Biochemist: The target is NAD kinase from Bacillota, with this sequence: MDKFLIVTNQDKDRELRVTKEIKKYIESRDCTCHLAEPLVGTDPLQTGYTDMSKLQEDVDCVIVLGGDGTFIQTVRDFAGLDIPMVGVNMGTVGFLAAIDVDGLHDGIDALIDGKFSIQQRIMLLGQVYREGRRLQKSIAFNDVIVTRSGFSRLVELKIYVNDQLLDIYAADGVIVSTPTGSTGYNLSAGGPVVFPETEMMIITPICPHSLSARSVVVSAQAKIKIEVGRRRKTQKEEALVTYDGQTVWELESSDVVEIVQASTKVPIVNIRQKSFCDILRNKMKNV

The starting minibinder is: SEMTLEEKIEELKNLIDRMQRFTNLYKMFLGRGYYNAARVTLEQIRRVRDAFIELAREVIREL

This is the structural model for those sequences.
């Protein structure tokens, strides 16, 4: 790798101190390094998105400075461009960060010297249908989450896998997670941890009324449908679908969220500084 | 509304439960940096809080 782009969350890297250090070091190795431009015309305090119209050609790697949330935002911005991505941990070790700030030069040397591998990570495509008509679609790197909204006590959700009814959840919601997203909300809701290179999806209920409800693992090639139902004929059900916690869409009774593996994957750089197991052990010892 | 006092008290309990469940969702979204989803959830908490306050005032007047 010899052509780098840095995406920085300035709330995490005050005055671009670490950003400038990375750029200077990369350039000292006779490599090119540019800084990504924020979106024009947005609130500077809320611009987590990169101006993709100013993306330079011939980028070999995107270096992301921030937490897992910043990394997920960058993945969504760069979706479909097939550019390898690597995260730098600016504090607490994240599941997506491959380079710690304490090992910054060693991590960059690994990128330049080709001492890395590429992991292809799956994404989800979610589509909202009403009476057979598509109203909305979005991608998700971690998860597609359907939750109740408004005054409904519990939302009734019919879950289908490959057009067969799996279950009917009376719950606060349901999570459909990628393997990468398994350590996110899926974990908090009681779902299993999954190694990121596994090709599958996880269906996890959020606070179900039935204590017997469990997470269900399905093939990445499965088609998942979540139908918003009514608990009673006179009760209007209100729900939201959320993609990676960013795109939010309102659902009505009888709406269907269809979820499949997206056609594109995300190339994530794996550097041998820390394994997934090392990260998982470190994260769990603070529970 | 033709709710009895007893029915109003039960609905107050349901609104408390709903605020708690939305608060749990809010904390989950916020802790993962899902700020847009957290903001939407906070708006739901406010709507439920306002409904609770209004109904509580009705109950107090009937005591």
């Amino acid at each position: 790798m010899d052509k780098f782009l840095i995406v920085t969350n300035q709330d995490k890297d005050r005055e671009l101190r670490v950003t400038k250090e990375i750029k200077k070091y990369i350039e000292s190795r006779d490599c090119t390094c540019h800084l990504a431009e924020p979106l024009v015309g947005t609130d500077p305090l809320q611009t987590g998105y990169t101006d993709m119209s100013k993306l330079q050609e011939d980028v070999d790697c995107v270096i992301v400075l921030g937490g897992d949330g910043t990394f997920i935002q960058t993945v969504r911005d760069f979706a479909g461009l097939d550019i390898p991505m690597v995260g730098v941990n600016m504090g607490t070790v994240g599941f997506l960060a491959a380079i710690d700030v304490d090992g910054l030069h060693d991590g960059i040397d690994a990128l330049i010297d080709g001492k890395f591998s590429i992991q292809q990570r799956i994404m989800l495509l979610g589509q909202v249908y009403r009476e057979g008509r598509r109203l909305q679609k979005s991608i998700a790197f971690n998860d597609v989450i359907v939750t109740r909204s408004g005054f409904s006590r519990l939302v009734e959700l019919k879950i289908y896998v490959n057009d067969q009814l799996l279950d009917i959840y009376a719950a606060d919601g349901v999570i459909v997670s990628t393997p990468t997203g398994s350590t996110g909300y899926n974990l908090s809701a009681g779902g299993p941890v999954v190694f990121p290179e596994t090709e599958m999806m996880i269906i996890t209920p959020i606070c179900p009324h039935s204590l017997s409800a469990r997470s269900v693992v399905v093939s990445a090639q499965a088609k998942i449908k979540i139908e918003v139902g009514r608990r009673r004929k006179t009760q209007k059900e209100e729900a939201l679908v959320t993609y990676d916690g960013q795109t939010v869409w309102e659902l009505e009774s009888s709406d269907v969220v269809e979820i499949v593996q997206a056609s594109t994957k995300v190339p994530i750089v794996n550097i041998r500084q820390k394994s997934f197991c090392d990260i998982l052990r470190n994260k769990m010892k603070n529970v | 509304s033709e709710m009895t006092l007893e029915e109003k008290i039960e609905e107050l309990k349901n609104l408390i439960d709903r605020m708690q469940r939305f608060t749990n969702l809010y904390k989950m979204f916020l802790g993962r940096g899902y700020y847009n989803a957290a903001r939407v959830t906070l708006e739901q908490i406010r709507r439920v809080r306002d409904a609770f306050i209004e109904l509580a005032r009705e109950v107090i007047r009937e005591l």

Structural biologist: Every structure and outcome here is a computed prediction, and none is a laboratory measurement.

Biochemist: True or false: the binder mutation Y34F boosts affinity for the target.

Structural biologist: False; predicted affinity goes down. This loop residue loses its hydroxyl but keeps its ring. Neither the start nor the variant has a reliable placement on the target, so I can't point to a lost contact.

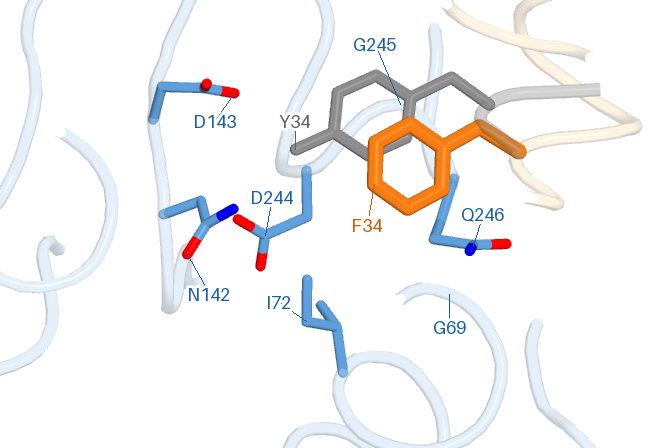
Y34F, with the old side chain in gray, the new one in orange and target residues, including N142, D143 and D244, in blue. These views use one predicted model apiece and draw its polar contacts as dashes; the text counts only contacts that most of the models share.

Biochemist: Does L25V give the target a stronger partner than the incumbent, our best design so far?

Structural biologist: No, a weaker one is predicted. The side chain, in helix 1, becomes one carbon smaller, but both complexes are too uncertain to explain the loss.

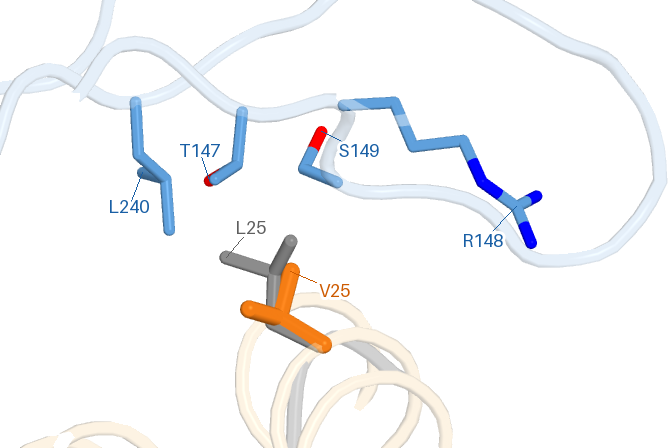
L25V near target T147, R148, S149 and L240, with the old binder laid onto the new pose.

Biochemist: Does Y35F favor binding or disfavor it?

Structural biologist: Neither, it seems from the prediction. This removes a hydroxyl in helix 2, and the binding mode is unresolved with or without it. The start remains the incumbent.

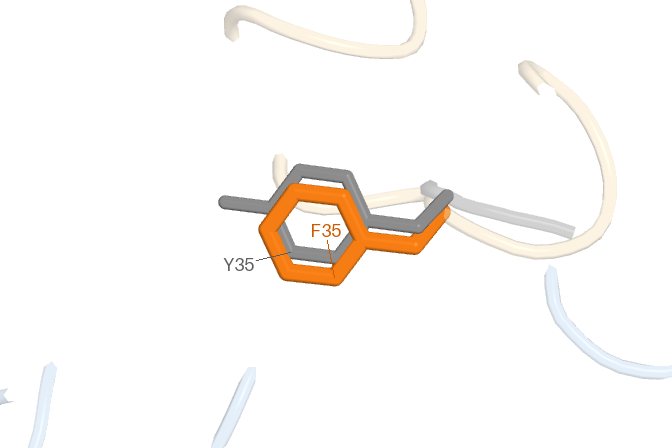
Y35F, with no target residue close enough to be drawn.

Biochemist: V48Y: keep or toss?

Structural biologist: Toss; modeled binding worsens. A small branched residue in helix 2 becomes a large aromatic one. Crowding is possible, but there is no trustworthy geometry to confirm it.

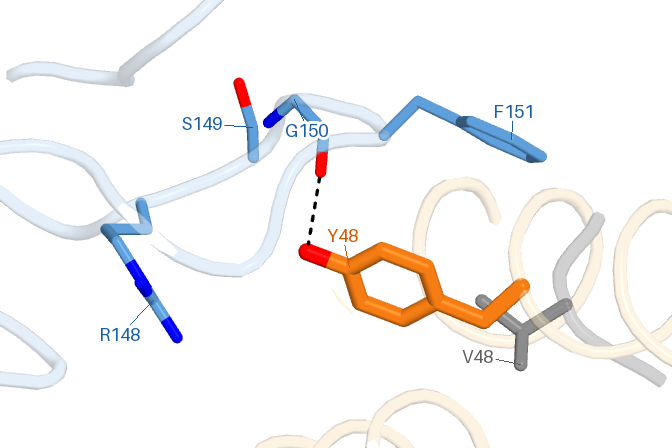
V48Y beside target R148, S149, G150 and F151.

Biochemist: Is M28Y bad news for binding?

Structural biologist: Yes, the prediction is bad news. A flexible side chain in helix 1 gives way to a bulkier, stiffer one. Where the binder sits is still unclear, and so is the cause.

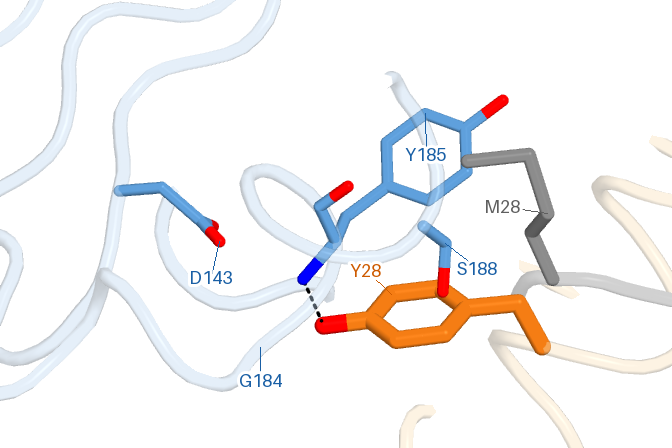
M28Y with target D143, G184, Y185 and S188.

Biochemist: True or false: F22W raises affinity.

Structural biologist: False; computed affinity falls. The mutation enlarges an aromatic residue in helix 1, and neither version settles convincingly onto the target. We stay with the starting sequence.

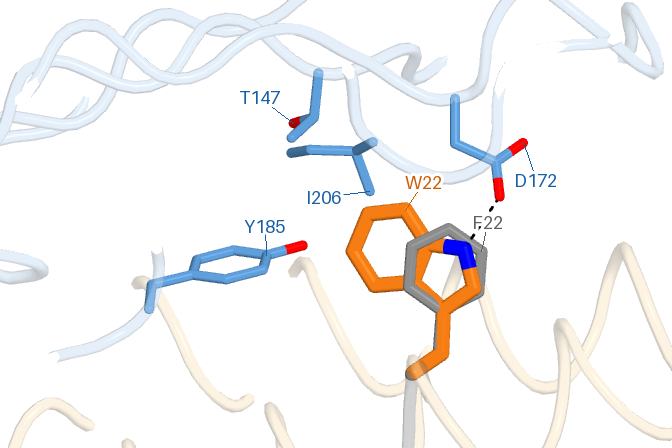
F22W near target T147, D172, Y185 and I206, with the old binder superimposed on the new pose.

Biochemist: Does L25I make a stronger partner than the incumbent?

Structural biologist: Yes, a stronger one is predicted, and it becomes the incumbent. The binder now has a credible placement, with its I25 just brushing target R148, D172 and Y185. Isoleucine is the same size as leucine but branches next to the backbone. Valine also branches there and does worse, so I infer that this position needs the shape and the size together.

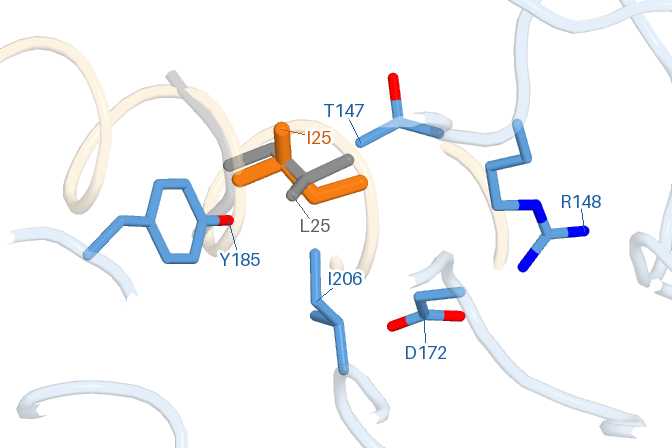
L25I among target T147, R148, D172 and Y185.

Biochemist: Does R18E favor binding or disfavor it?

Structural biologist: Neither, as modeled, so it isn't carried forward. Binder R18, in helix 1, sits near another positive charge, target R148, while resting against target F151 and hydrogen-bonding to its backbone. E18 instead forms a salt bridge with R148 and leans on target R153. The better charge pairing may only offset the lost F151 contacts.

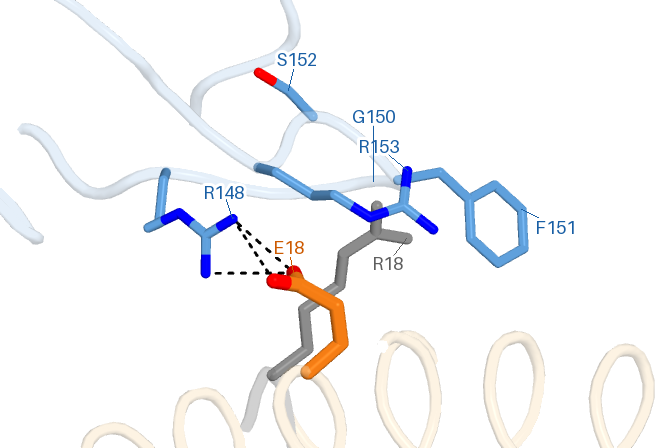
R18E with target R148, F151 and R153.

Biochemist: R18T: keep or toss?

Structural biologist: Keep; predicted binding improves, and T18 joins I25 in the incumbent. The small, neutral threonine only grazes target R148, G150, F151 and R153, while binder N14 gains contact with R153. Relieving arginine's repulsion may help, but glutamate relieves it too without a gain. Perhaps a shorter side chain also lets the helix settle better against this part of the target.

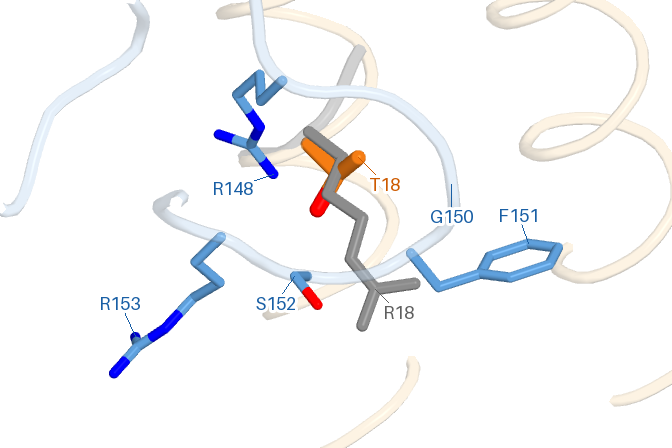
R18T beside target R148, G150, F151 and R153.

Biochemist: Is D17E bad news for binding?

Structural biologist: No, neither good nor bad in the prediction, so D17 stays. That helix 1 aspartate hardly reaches target R153, whereas the longer glutamate forms a salt bridge with it. Charged groups must give up some water to pair, which may be why the bridge adds little.

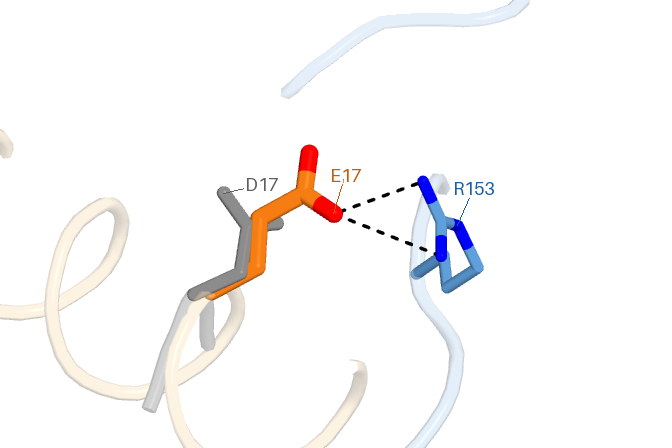
D17E with target R153.

Biochemist: True or false: V40K increases affinity.

Structural biologist: False; expected affinity stays level, and the incumbent stands. Either side chain lies against target V248 from helix 2, and lysine adds a salt bridge to target E250. Elsewhere, binder R32 gains a hydrogen bond to the backbone of target G184, and binder R47 pairs with target E238. The contacts alone don't explain why those additions bring no benefit.

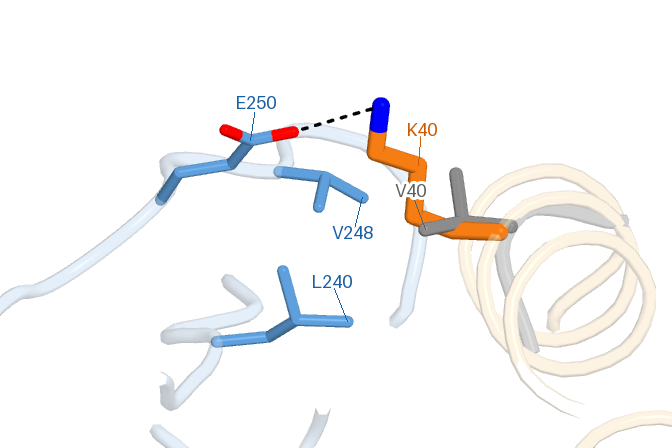
V40K near target L240, V248 and E250.

Biochemist: Does Y34R give the target a stronger partner?

Structural biologist: No, a far weaker one is predicted. In the incumbent, the loop residue Y34 hydrogen-bonds to target N142 and D143 and nestles against D143, D244 and G245. With arginine, the binder no longer has a dependable placement. A positive charge might seem suited to two aspartates, but the site appears to want a flat ring carrying a hydroxyl. That would also fit the earlier loss with phenylalanine.

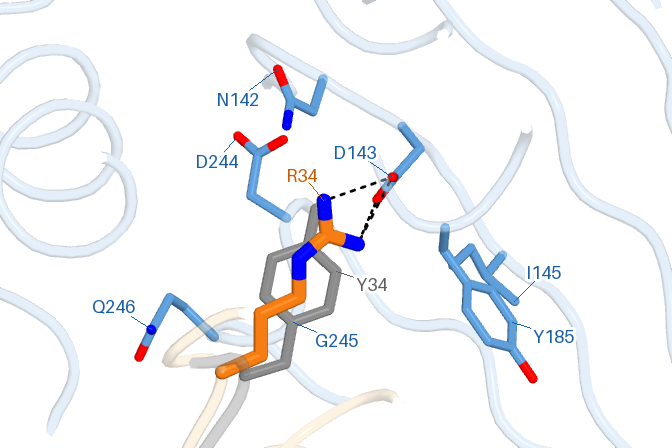
Y34R among target N142, D143, D244 and G245.

Biochemist: Does A37V favor binding or disfavor it?

Structural biologist: It strongly disfavors modeled binding. Binder A37, in helix 2, fits against target T242 and G245 and makes a backbone-to-backbone hydrogen bond with G245. Valine still touches both and reaches target V248, while binder N36 gains a hydrogen bond to target Q246, but the G245 bond disappears. The two extra methyl groups probably hold the backbones apart, and the new contacts don't compensate. Alanine stays.

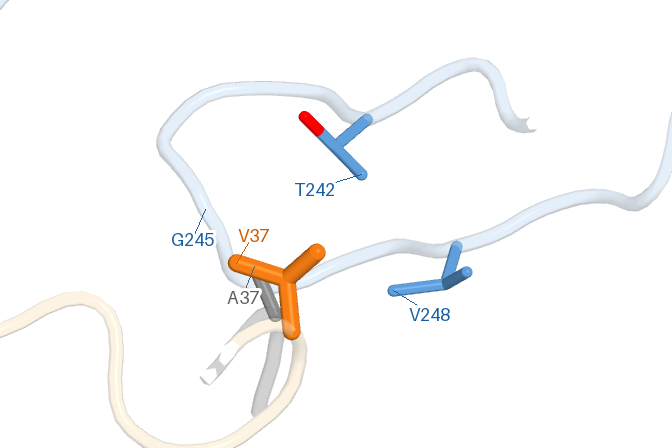
A37V with target T242, G245 and V248.

Biochemist: F22L: keep or toss?

Structural biologist: Keep; computed binding improves. Binder F22 lies against target R148, S149 and G150, and leucine retains the first two contacts. Over on helix 2, binder R47 gains packing against target F151 and a salt bridge with target E238. That bridge also appears with V40K without a benefit, so it is unlikely to be the whole explanation. A smaller hydrophobic residue may let both helices seat better, which is consistent with tryptophan doing worse in the starting design.

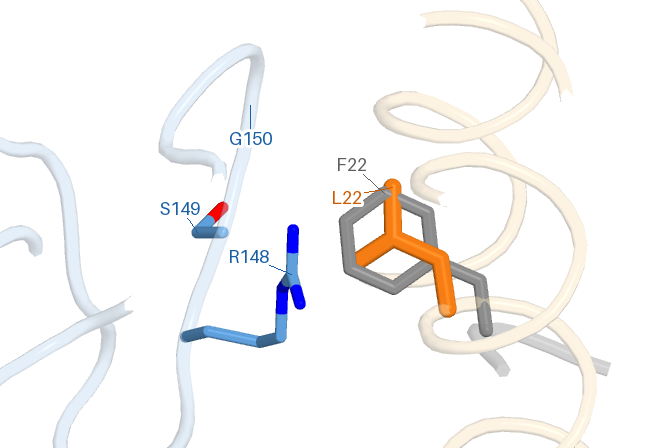
F22L beside target R148, S149 and G150.

Biochemist: Which variant is best overall?

Structural biologist: The one combining R18T, F22L and L25I. It ranks far above the start and has a confidently predicted interface. Its sequence is: SEMTLEEKIEELKNLIDTMQRLTNIYKMFLGRGYYNAARVTLEQIRRVRDAFIELAREVIREL

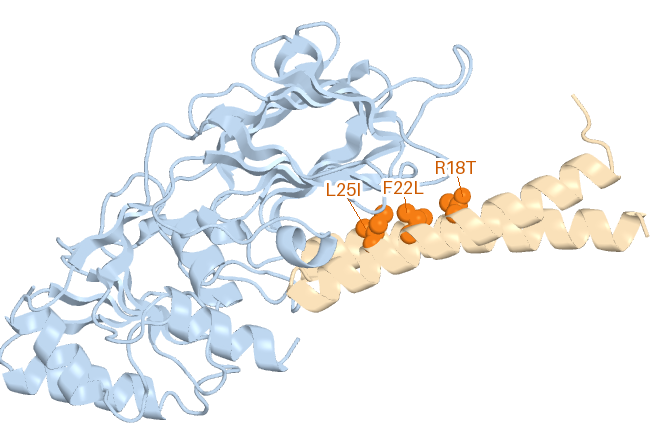
The whole final complex, with the target in pale blue, the binder in pale orange and the side chains changed by R18T, F22L and L25I as orange spheres.

Biochemist: What does this target want from a binder?

Structural biologist: The predictions favor a close fit at the binder's loop and the beginning of helix 2. They call for tyrosine at 34, hydrogen-bonding to target N142 and D143, and a small alanine at 37, where the backbone meets target G245.

Along helix 1, they favor medium-sized hydrophobic residues: leucine at 22 against target R148 and S149, and isoleucine at 25 against target T147, R148 and D172. Small, neutral threonine is preferred at 18. Binder R21 also forms a salt bridge with target D172, and binder F29 and R32 cover target Y185, though no variant tests those three positions.

Target F151 is surrounded by binder L15, R47, V48 and A51, a largely nonpolar group drawn from both helices. Binder V40 meets target L240 and V248, and lysine is tolerated there.

The predictions argue against phenylalanine or arginine at binder position 34 and against extra bulk at 37. With less structural support, they also disfavor valine at 25, tryptophan at 22 and tyrosine at 28 or 48. New salt bridges from 17, 18 or 40 leave predicted binding level, so these variants favor refining side-chain size and shape over adding charge pairs.